The target was an acyl-CoA thioesterase from Eubacteriales.

Target sequence: MTPEQIREYFANDRYAALTGIEILEVRDEYAKTRIVVEDKHLNGNNVVMGGCIYTLADFTFALAANCGPSESITLNSSIVFNGPAKGKYLYAETEVIKNGRTICNFLVRVTDENERLIATATMVGYRTS

Starting minibinder: GVEEKREFVDALPEALDFLALAHQIVVDEARRNGDLNYSPETQAALQSVEQSQASVSAMLEQAQRDLAEAERNQ

The predicted pose of the binder on its target:
Amino acid sequence: MTPEQIREYFANDRYAALTGIEILEVRDEYAKTRIVVEDKHLNGNNVVMGGCIYTLADFTFALAANCGPSESITLNSSIVFNGPAKGKYLYAETEVIKNGRTICNFLVRVTDENERLIATATMVGYRTS
Amino acid sequence: GVEEKREFVDALPEALDFLALAHQIVVDEARRNGDLNYSPETQAALQSVEQSQASVSAMLEQAQRDLAEAERNQ
Repeated sequence: MTPEQIREYFANDRYAALTGIEILEVRDEYAKTRIVVEDKHLNGNNVVMGGCIYTLADFTFALAANCGPSESITLNSSIVFNGPAKGKYLYAETEVIKNGRTICNFLVRVTDENERLIATATMVGYRTS
Repeated sequence: GVEEKREFVDALPEALDFLALAHQIVVDEARRNGDLNYSPETQAALQSVEQSQASVSAMLEQAQRDLAEAERNQ
């Protein structure tokens, strides 16, 4: 899919829309996104819930992995939560490791508005027909 | 089906190769940046890759058993 097609296709992702994920940039093998932190994202300790952070990372991976000739779904992911998300914004940004015929692999960094590392995810995608 | 299981088994070594590459890239970048004791950022990246390596390795072992069972039953 082209960047324009990706934006249109993923604009209909209902969970990303509910979460409020904004696509800042998408191109082949790369994506960057943002959430404006709101009350709905917070757990009982007023910190962004880990599931929200994972949703952001997974969605951002999906943008990068599906922009271009390959379509992929998440086969495996691992996430490390490096620190509490207490800021105003969350950003997720992909780094492609390799985009193969059957398998793709990306890292996703999640940071706040001060570039403080919130989470790091390893994403393994499996090509779909 | 047996063919789908075989394709899946064949893909998992490729995933492990890519994860090994991810690990090497993180280590090489840390070295280039003089981060010999590994910053929290480098440690997080390595930890996430190592967790995926373990998970995908276990996935491969299970997928190989599933394929062998399917081949016995065809």

All structures and binding changes described here were predicted by computation, not observed in experiments.

The first mutant carried E7F in the binder's first helix, where Glu7 only grazed target Tyr126. It was expected to be a far weaker binder than the starting design, which remained the reference. No reliable pose was found. A ring in place of a charged side chain may have disturbed this edge of the interface, but so slight an original contact does not explain the loss.

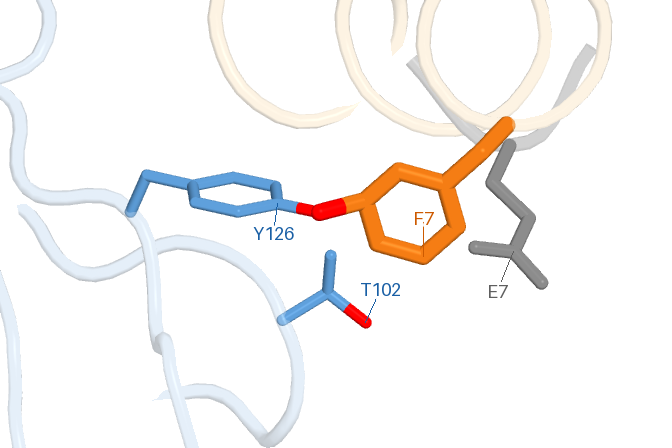
E7F near target Thr102 and Tyr126, with the old side chain in gray, the new one in orange and target residues in blue. Here and below, any dashes link polar atoms that lie close in one sampled model; some don't hold up in repeat predictions, and the text doesn't count them.

E7D shortened the same glutamate, while A15R replaced an alanine resting on target Ile103. Together they gave what was expected to be a much weaker binder, with no dependable placement. Arginine may have been too long for the alanine's space, though the replacements were not separated.

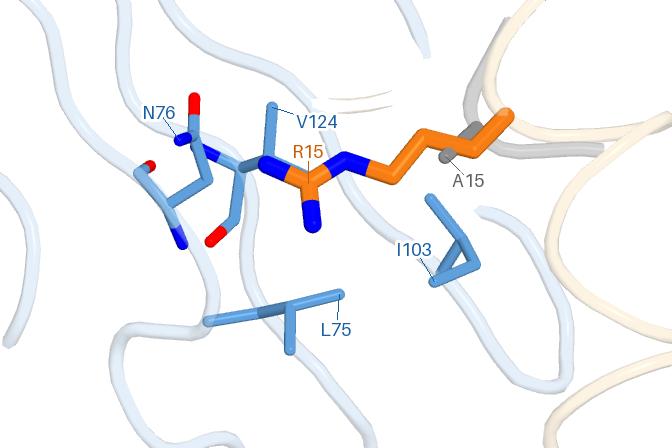
A15R laid onto the reference pose, near target Leu75, Asn76, Ile103 and Val124.

In the second helix, S48K replaced a serine hydrogen-bonded to target Thr122, and V56R a valine lying against target Asn76. Far weaker binding was expected, and the complex could not be modelled with confidence. Long, charged side chains probably fitted poorly where short ones had approached the target's strands.

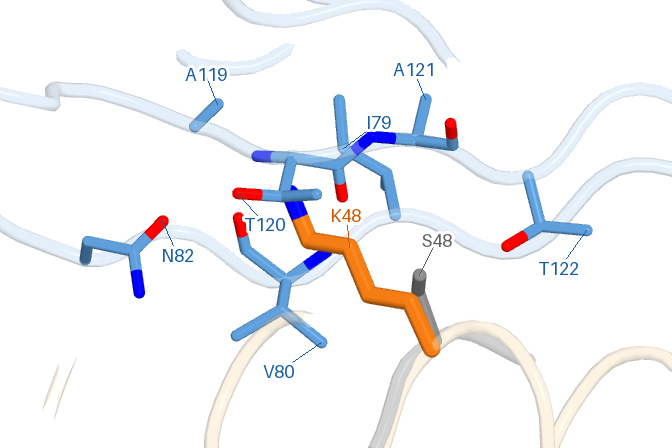
S48K laid onto the reference pose, near target Val80, Thr120 and Thr122.

A11G was paired with E29D. Binder Ala11 sat against target Thr102, Ile103 and Tyr126, while binder Glu29 lay near the like-charged target Glu95. This mutant was expected to bind much more weakly and had no trustworthy pose. Glycine removed a packing methyl group, and aspartate kept the negative charge at position 29.

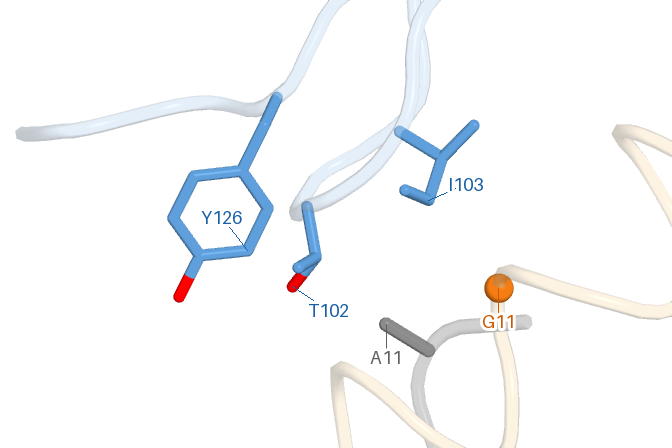
A11G beside target Thr102, Ile103 and Tyr126.

E14W put tryptophan in place of a first-helix glutamate that leaned on target Ile103. The expected result was a far weaker binder, without a settled position on the target. The large, rigid ring may have found too little room beside the neighbouring target loop.

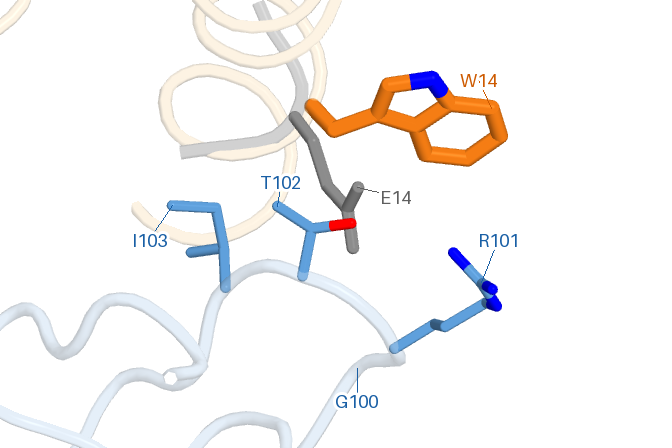
E14W laid onto the reference pose, near target Gly100, Arg101, Thr102 and Ile103.

A11G was then made alone, removing the methyl group that met target Thr102, Ile103 and Tyr126. It was expected to be a much weaker binder, and no reliable pose emerged. This replacement was therefore enough to account for the earlier loss with E29D. Glycine probably left a gap and also made the helix less stable.

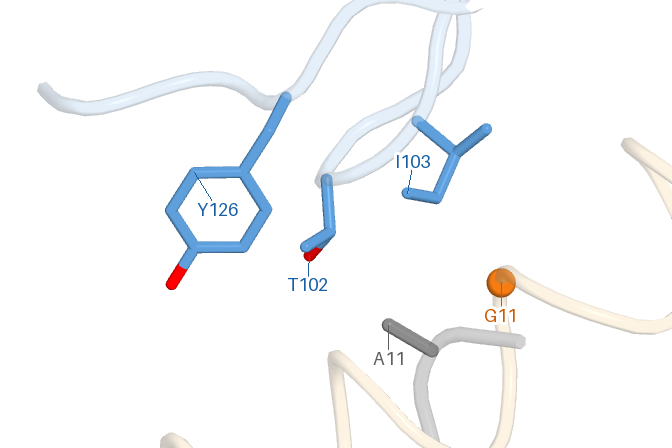
The single replacement A11G, with target Thr102, Ile103 and Tyr126.

The next mutant combined F8M, L19K, E29R and S52E. Binder Phe8 lay on target Leu75 and Tyr126, Leu19 on target Val124, and Glu29 near target Glu95. Binder Ser52 hydrogen-bonded to target Asn76 and Ser78 and touched Thr122. A far weaker binder was expected, and its placement was uncertain. Charges at the closely packed positions 19 and 52 were plausible causes, but no single replacement could be blamed.

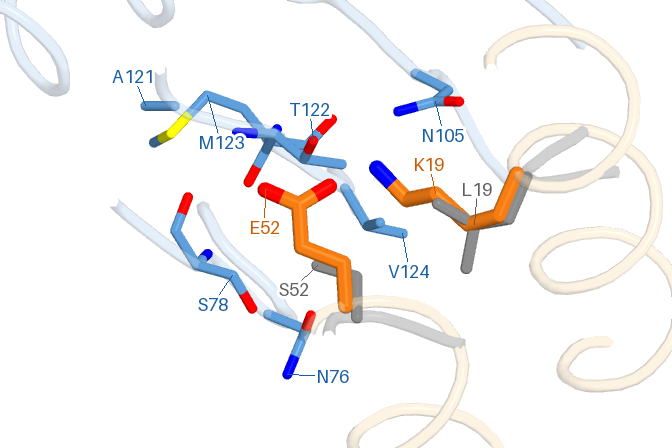
S52E and L19K laid onto the reference pose, near target Asn76, Ser78, Thr122 and Val124.

L21A, I25P, Q47E and S48D came together. Binder Leu21 covered target Ile97 and Lys98, Ile25 brushed target Glu95 and Ile97, Gln47 met target Val80, and Ser48 bonded to target Thr122. The mutant was expected to be much weaker as a binder, with no convincing complex. Proline may have disrupted the first helix, and lost leucine packing or a buried aspartate could have added to the cost.

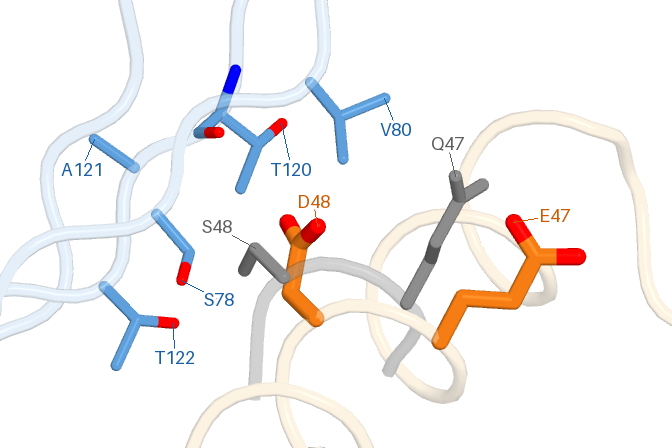
S48D and Q47E laid onto the reference pose, near target Ser78, Val80 and Thr122.

L19H changed the leucine on target Val124, and A44V enlarged a second-helix alanine that lightly touched target Val80, Asn82, Leu117 and Thr120. Binding was expected to be far weaker, and no dependable pose was obtained. Histidine is a more polar partner for a valine, and the branched Val44 is less suited to a helix than alanine, so either might have mattered.

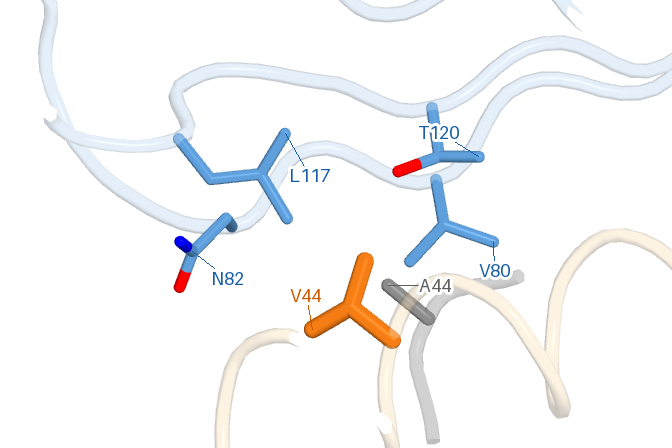
A44V among target Val80, Asn82, Leu117 and Thr120.

F18Q replaced a ring spread across target Lys98, Gly100, Ile103, Cys104 and Asn105, while Q47Y replaced the glutamine on target Val80. This mutant was expected to be a stronger binder and became the reference. Binder Gln18 kept the ring's contacts except Gly100 and hydrogen-bonded to the backbone of target Ile103 and Asn105. Binder Tyr47 still rested on Val80. Pairing an amide with exposed strand backbone, which phenylalanine cannot do, was the likelier source of the gain, although it was not tested alone.

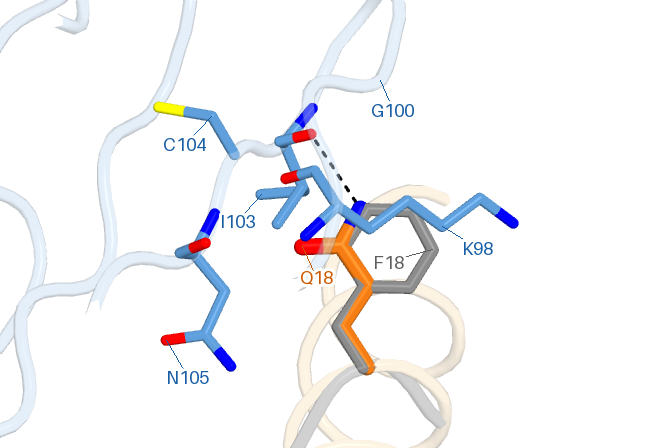
F18Q with target Lys98, Gly100, Ile103, Cys104 and Asn105.

A11F enlarged the alanine now lying against target Ile103 and Tyr126, and S55Q lengthened a second-helix serine that skimmed target Asn76. The pair was expected to make a far weaker binder, and the model found no secure pose. Taken with the glycine result, this suggested that position 11 suited a methyl group but not a ring, though S55Q may have contributed.

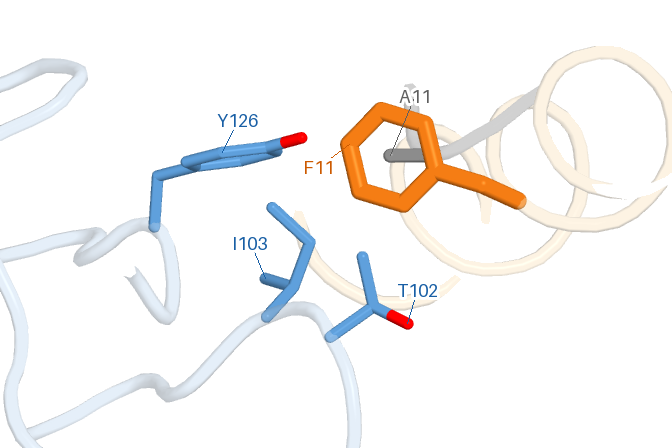
A11F beside target Thr102, Ile103 and Tyr126.

E14D shortened the glutamate on target Ile103, and V56M changed the valine on target Asn76. Much weaker binding was expected. Binder Met56 still met Asn76, but Asp14 scarcely reached Ile103. Binder Ala11 also lost target Tyr126, and binder Glu29 was no longer close to target Glu95. The shorter acid may have loosened the first helix, but these modest shifts did not fully explain so large a loss.

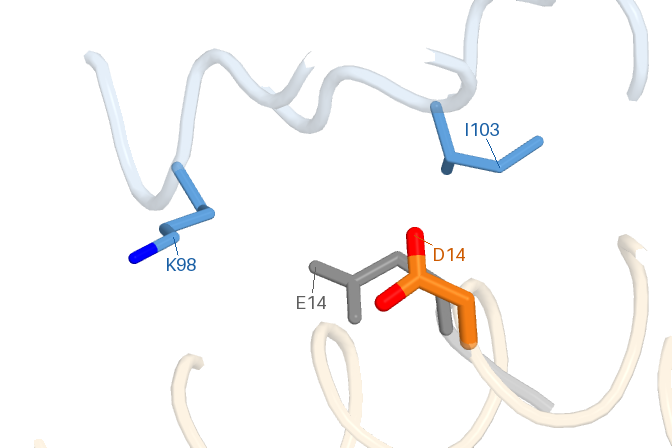
E14D near target Lys98 and Ile103.

A22Q lengthened a first-helix alanine that touched target Ile97. Expected to be a stronger binder, this mutant became the new reference. Binder Gln22 retained Ile97 and added hydrogen bonds to target Asn105 and Thr122. The amide apparently reached polar partners that alanine had left unused. That seemed to outweigh the loss of binder Ile25's packing on Ile97 and of a salt bridge between binder Glu41 and target Arg109.

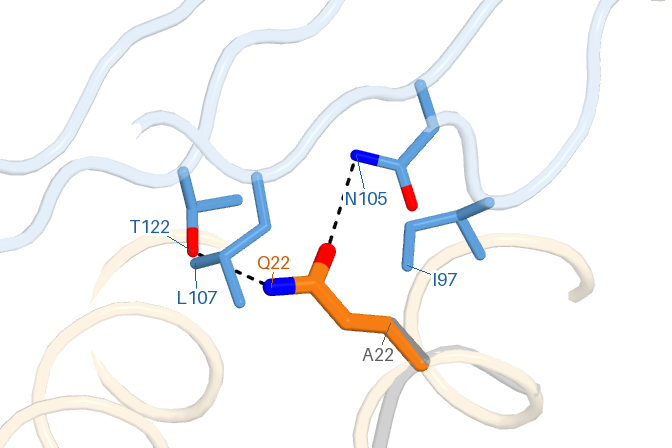
A22Q with target Ile97, Asn105, Leu107 and Thr122.

E7V, A15V, Q18E and I25V all fell in the first helix. Binder Glu7 grazed target Tyr126, Ala15 met target Ile103, Gln18 bonded to the backbone of target Ile103 and Asn105, and Ile25 brushed target Glu95 and Ile97. The expectation was a far weaker binder, and no reliable pose was found. Glutamate lacks the amide's hydrogen-bond donor, and the valines may have strained the helix or its packing.

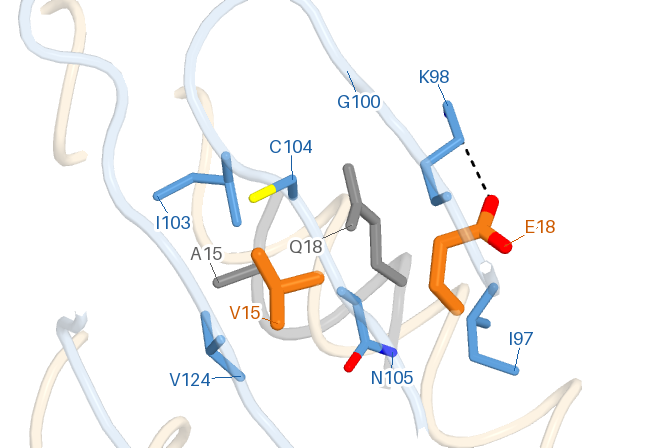
Q18E and A15V near target Lys98, Ile103, Asn105 and Val124.

A15M and I25V were combined with V56M and M59Q. Binder Ala15 rested on target Ile103, Ile25 skimmed target Glu95 and Ile97, Val56 met target Asn76, and Met59 lay on target Leu75. This mutant was expected to be a much weaker binder and could not be placed confidently. Crowding at position 15 or a polar group facing Leu75 could have been responsible.

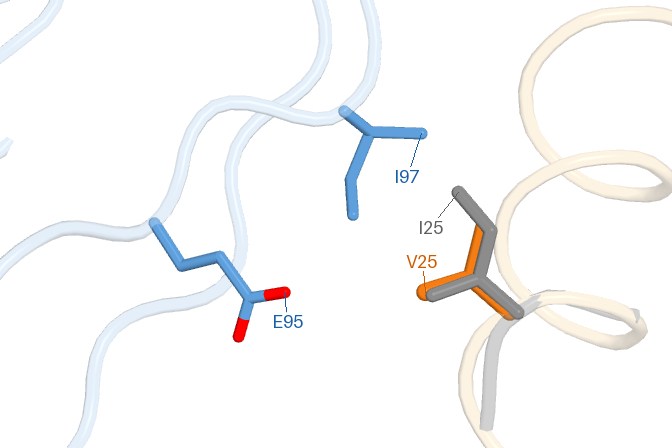
I25V laid onto the reference pose, near target Glu95 and Ile97.

Another mutant carried E29R, P40E, Y47E and V49A. Binder Glu29 faced the like charge of target Glu95, Pro40 just reached target Asn82, Tyr47 lay on target Val80, and Val49 bonded through its backbone to target Thr122. A stronger binder was expected, and it took over as the reference.

Binder Arg29 formed a salt bridge with Glu95, and Glu40 settled against Asn82, while Glu47 and Ala49 kept their predecessors' contacts. Elsewhere, binder Leu21 gained packing on target Lys98 and Gln22 on target Leu107. Binder Glu41 regained its salt bridge with target Arg109, though Ser52 no longer packed against Thr122. Turning repulsion into attraction plausibly helped, but E29R was never isolated and had not rescued the earlier mutant containing L19K and S52E.

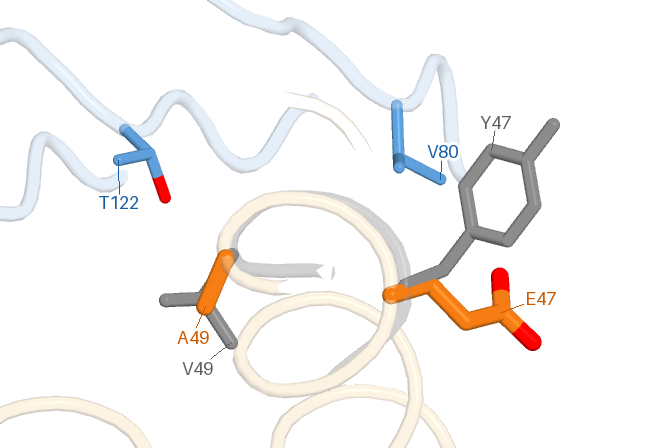
Y47E and V49A with target Val80 and Thr122.

L19S, A45H, S48L and S52L followed. Binder Leu19 met target Val124 and Ala45 met target Leu107. Binder Ser48 touched target Ser78 and bonded to Thr122, while Ser52 bonded to target Asn76 and Ser78. The mutant was expected to be a far weaker binder.

Binder Ser19 made no lasting contact, and His45 touched target Leu107 and Thr120. Binder Leu48 spread over target Ser78, Ile79, Val80, Thr120 and Ala121, and Leu52 lay on Val124, but the serines' hydrogen bonds were gone. Binder Val56 left Asn76, while Ala11 gained target Thr102 and Glu14 bonded to the backbone of target Arg101 and Ile103. The added contacts apparently could not make up for the lost polar anchors and Leu19 packing.

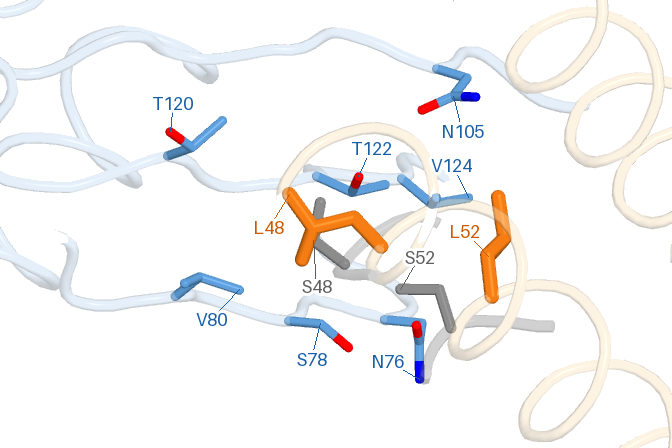
S48L and S52L near target Asn76, Ser78, Val80, Thr122 and Val124.

E14V, Q18F, L19F and S52N were made together. Binder Glu14 lay on target Ile103 and now formed a salt bridge with target Lys98. Binder Gln18 bonded to the backbone of target Ile103 and Asn105, Leu19 met target Val124, and Ser52 bonded to target Asn76 and Ser78. Much weaker binding was expected, with no credible pose. Phe18 had been accommodated in the starting design, so the cause more likely involved the other replacements or their combination.

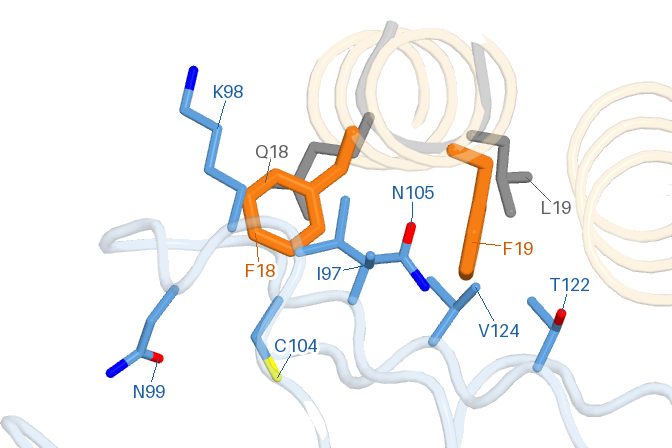
Q18F and L19F laid onto the reference pose, near target Ile97, Lys98, Asn105 and Val124.

The best design carried F18Q, A22Q, E29R, P40E, Q47E (by way of tyrosine) and V49A. It was expected to be a far stronger binder than the starting design, and its interface was predicted with confidence.

Final sequence: GVEEKREFVDALPEALDQLALQHQIVVDRARRNGDLNYSEETQAALESAEQSQASVSAMLEQAQRDLAEAERNQ

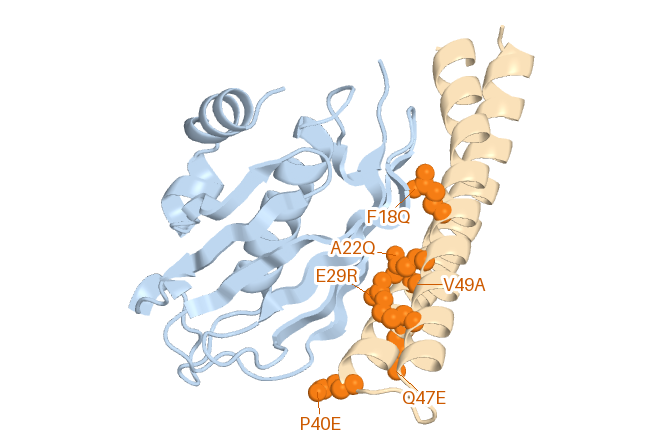
The final complex, with the target in pale blue, the binder in pale orange and side chains that differ from the start as orange spheres.

Overall, the predictions favored two helices lying across the target's strands, with polar side chains matched to the polar groups there. In the first helix, binder Gln18 paired with the backbone of target Ile103 and Asn105, and Gln22 with target Asn105 and Thr122. The latter was the only gain traced to a single replacement. In the second helix, small serines at 48 and 52 bonded to target Thr122, Asn76 and Ser78, and every mutant that replaced either was expected to bind far more weakly, though always with other changes present.

Around these bonds, the favored designs kept nonpolar packing: binder Phe8 on target Leu75 and Tyr126, Ala11 and Ala15 on target Ile103, Leu19 on target Val124, Leu21 on target Ile97, and Met59 on target Leu75. Complementary charges completed the interface, with binder Glu14, Arg29 and Glu41 facing target Lys98, Glu95 and Arg109, respectively. Position 47 was more forgiving, since glutamine, tyrosine and glutamate all rested on target Val80.

The predictions argued most directly against glycine at binder position 11, tryptophan at 14 and phenylalanine at 7. Less certainly, because the evidence came from combined replacements, they disfavored enlarging Ala11 or Ala15, replacing Leu19, and trading the serines' hydrogen bonds for bulk or charge.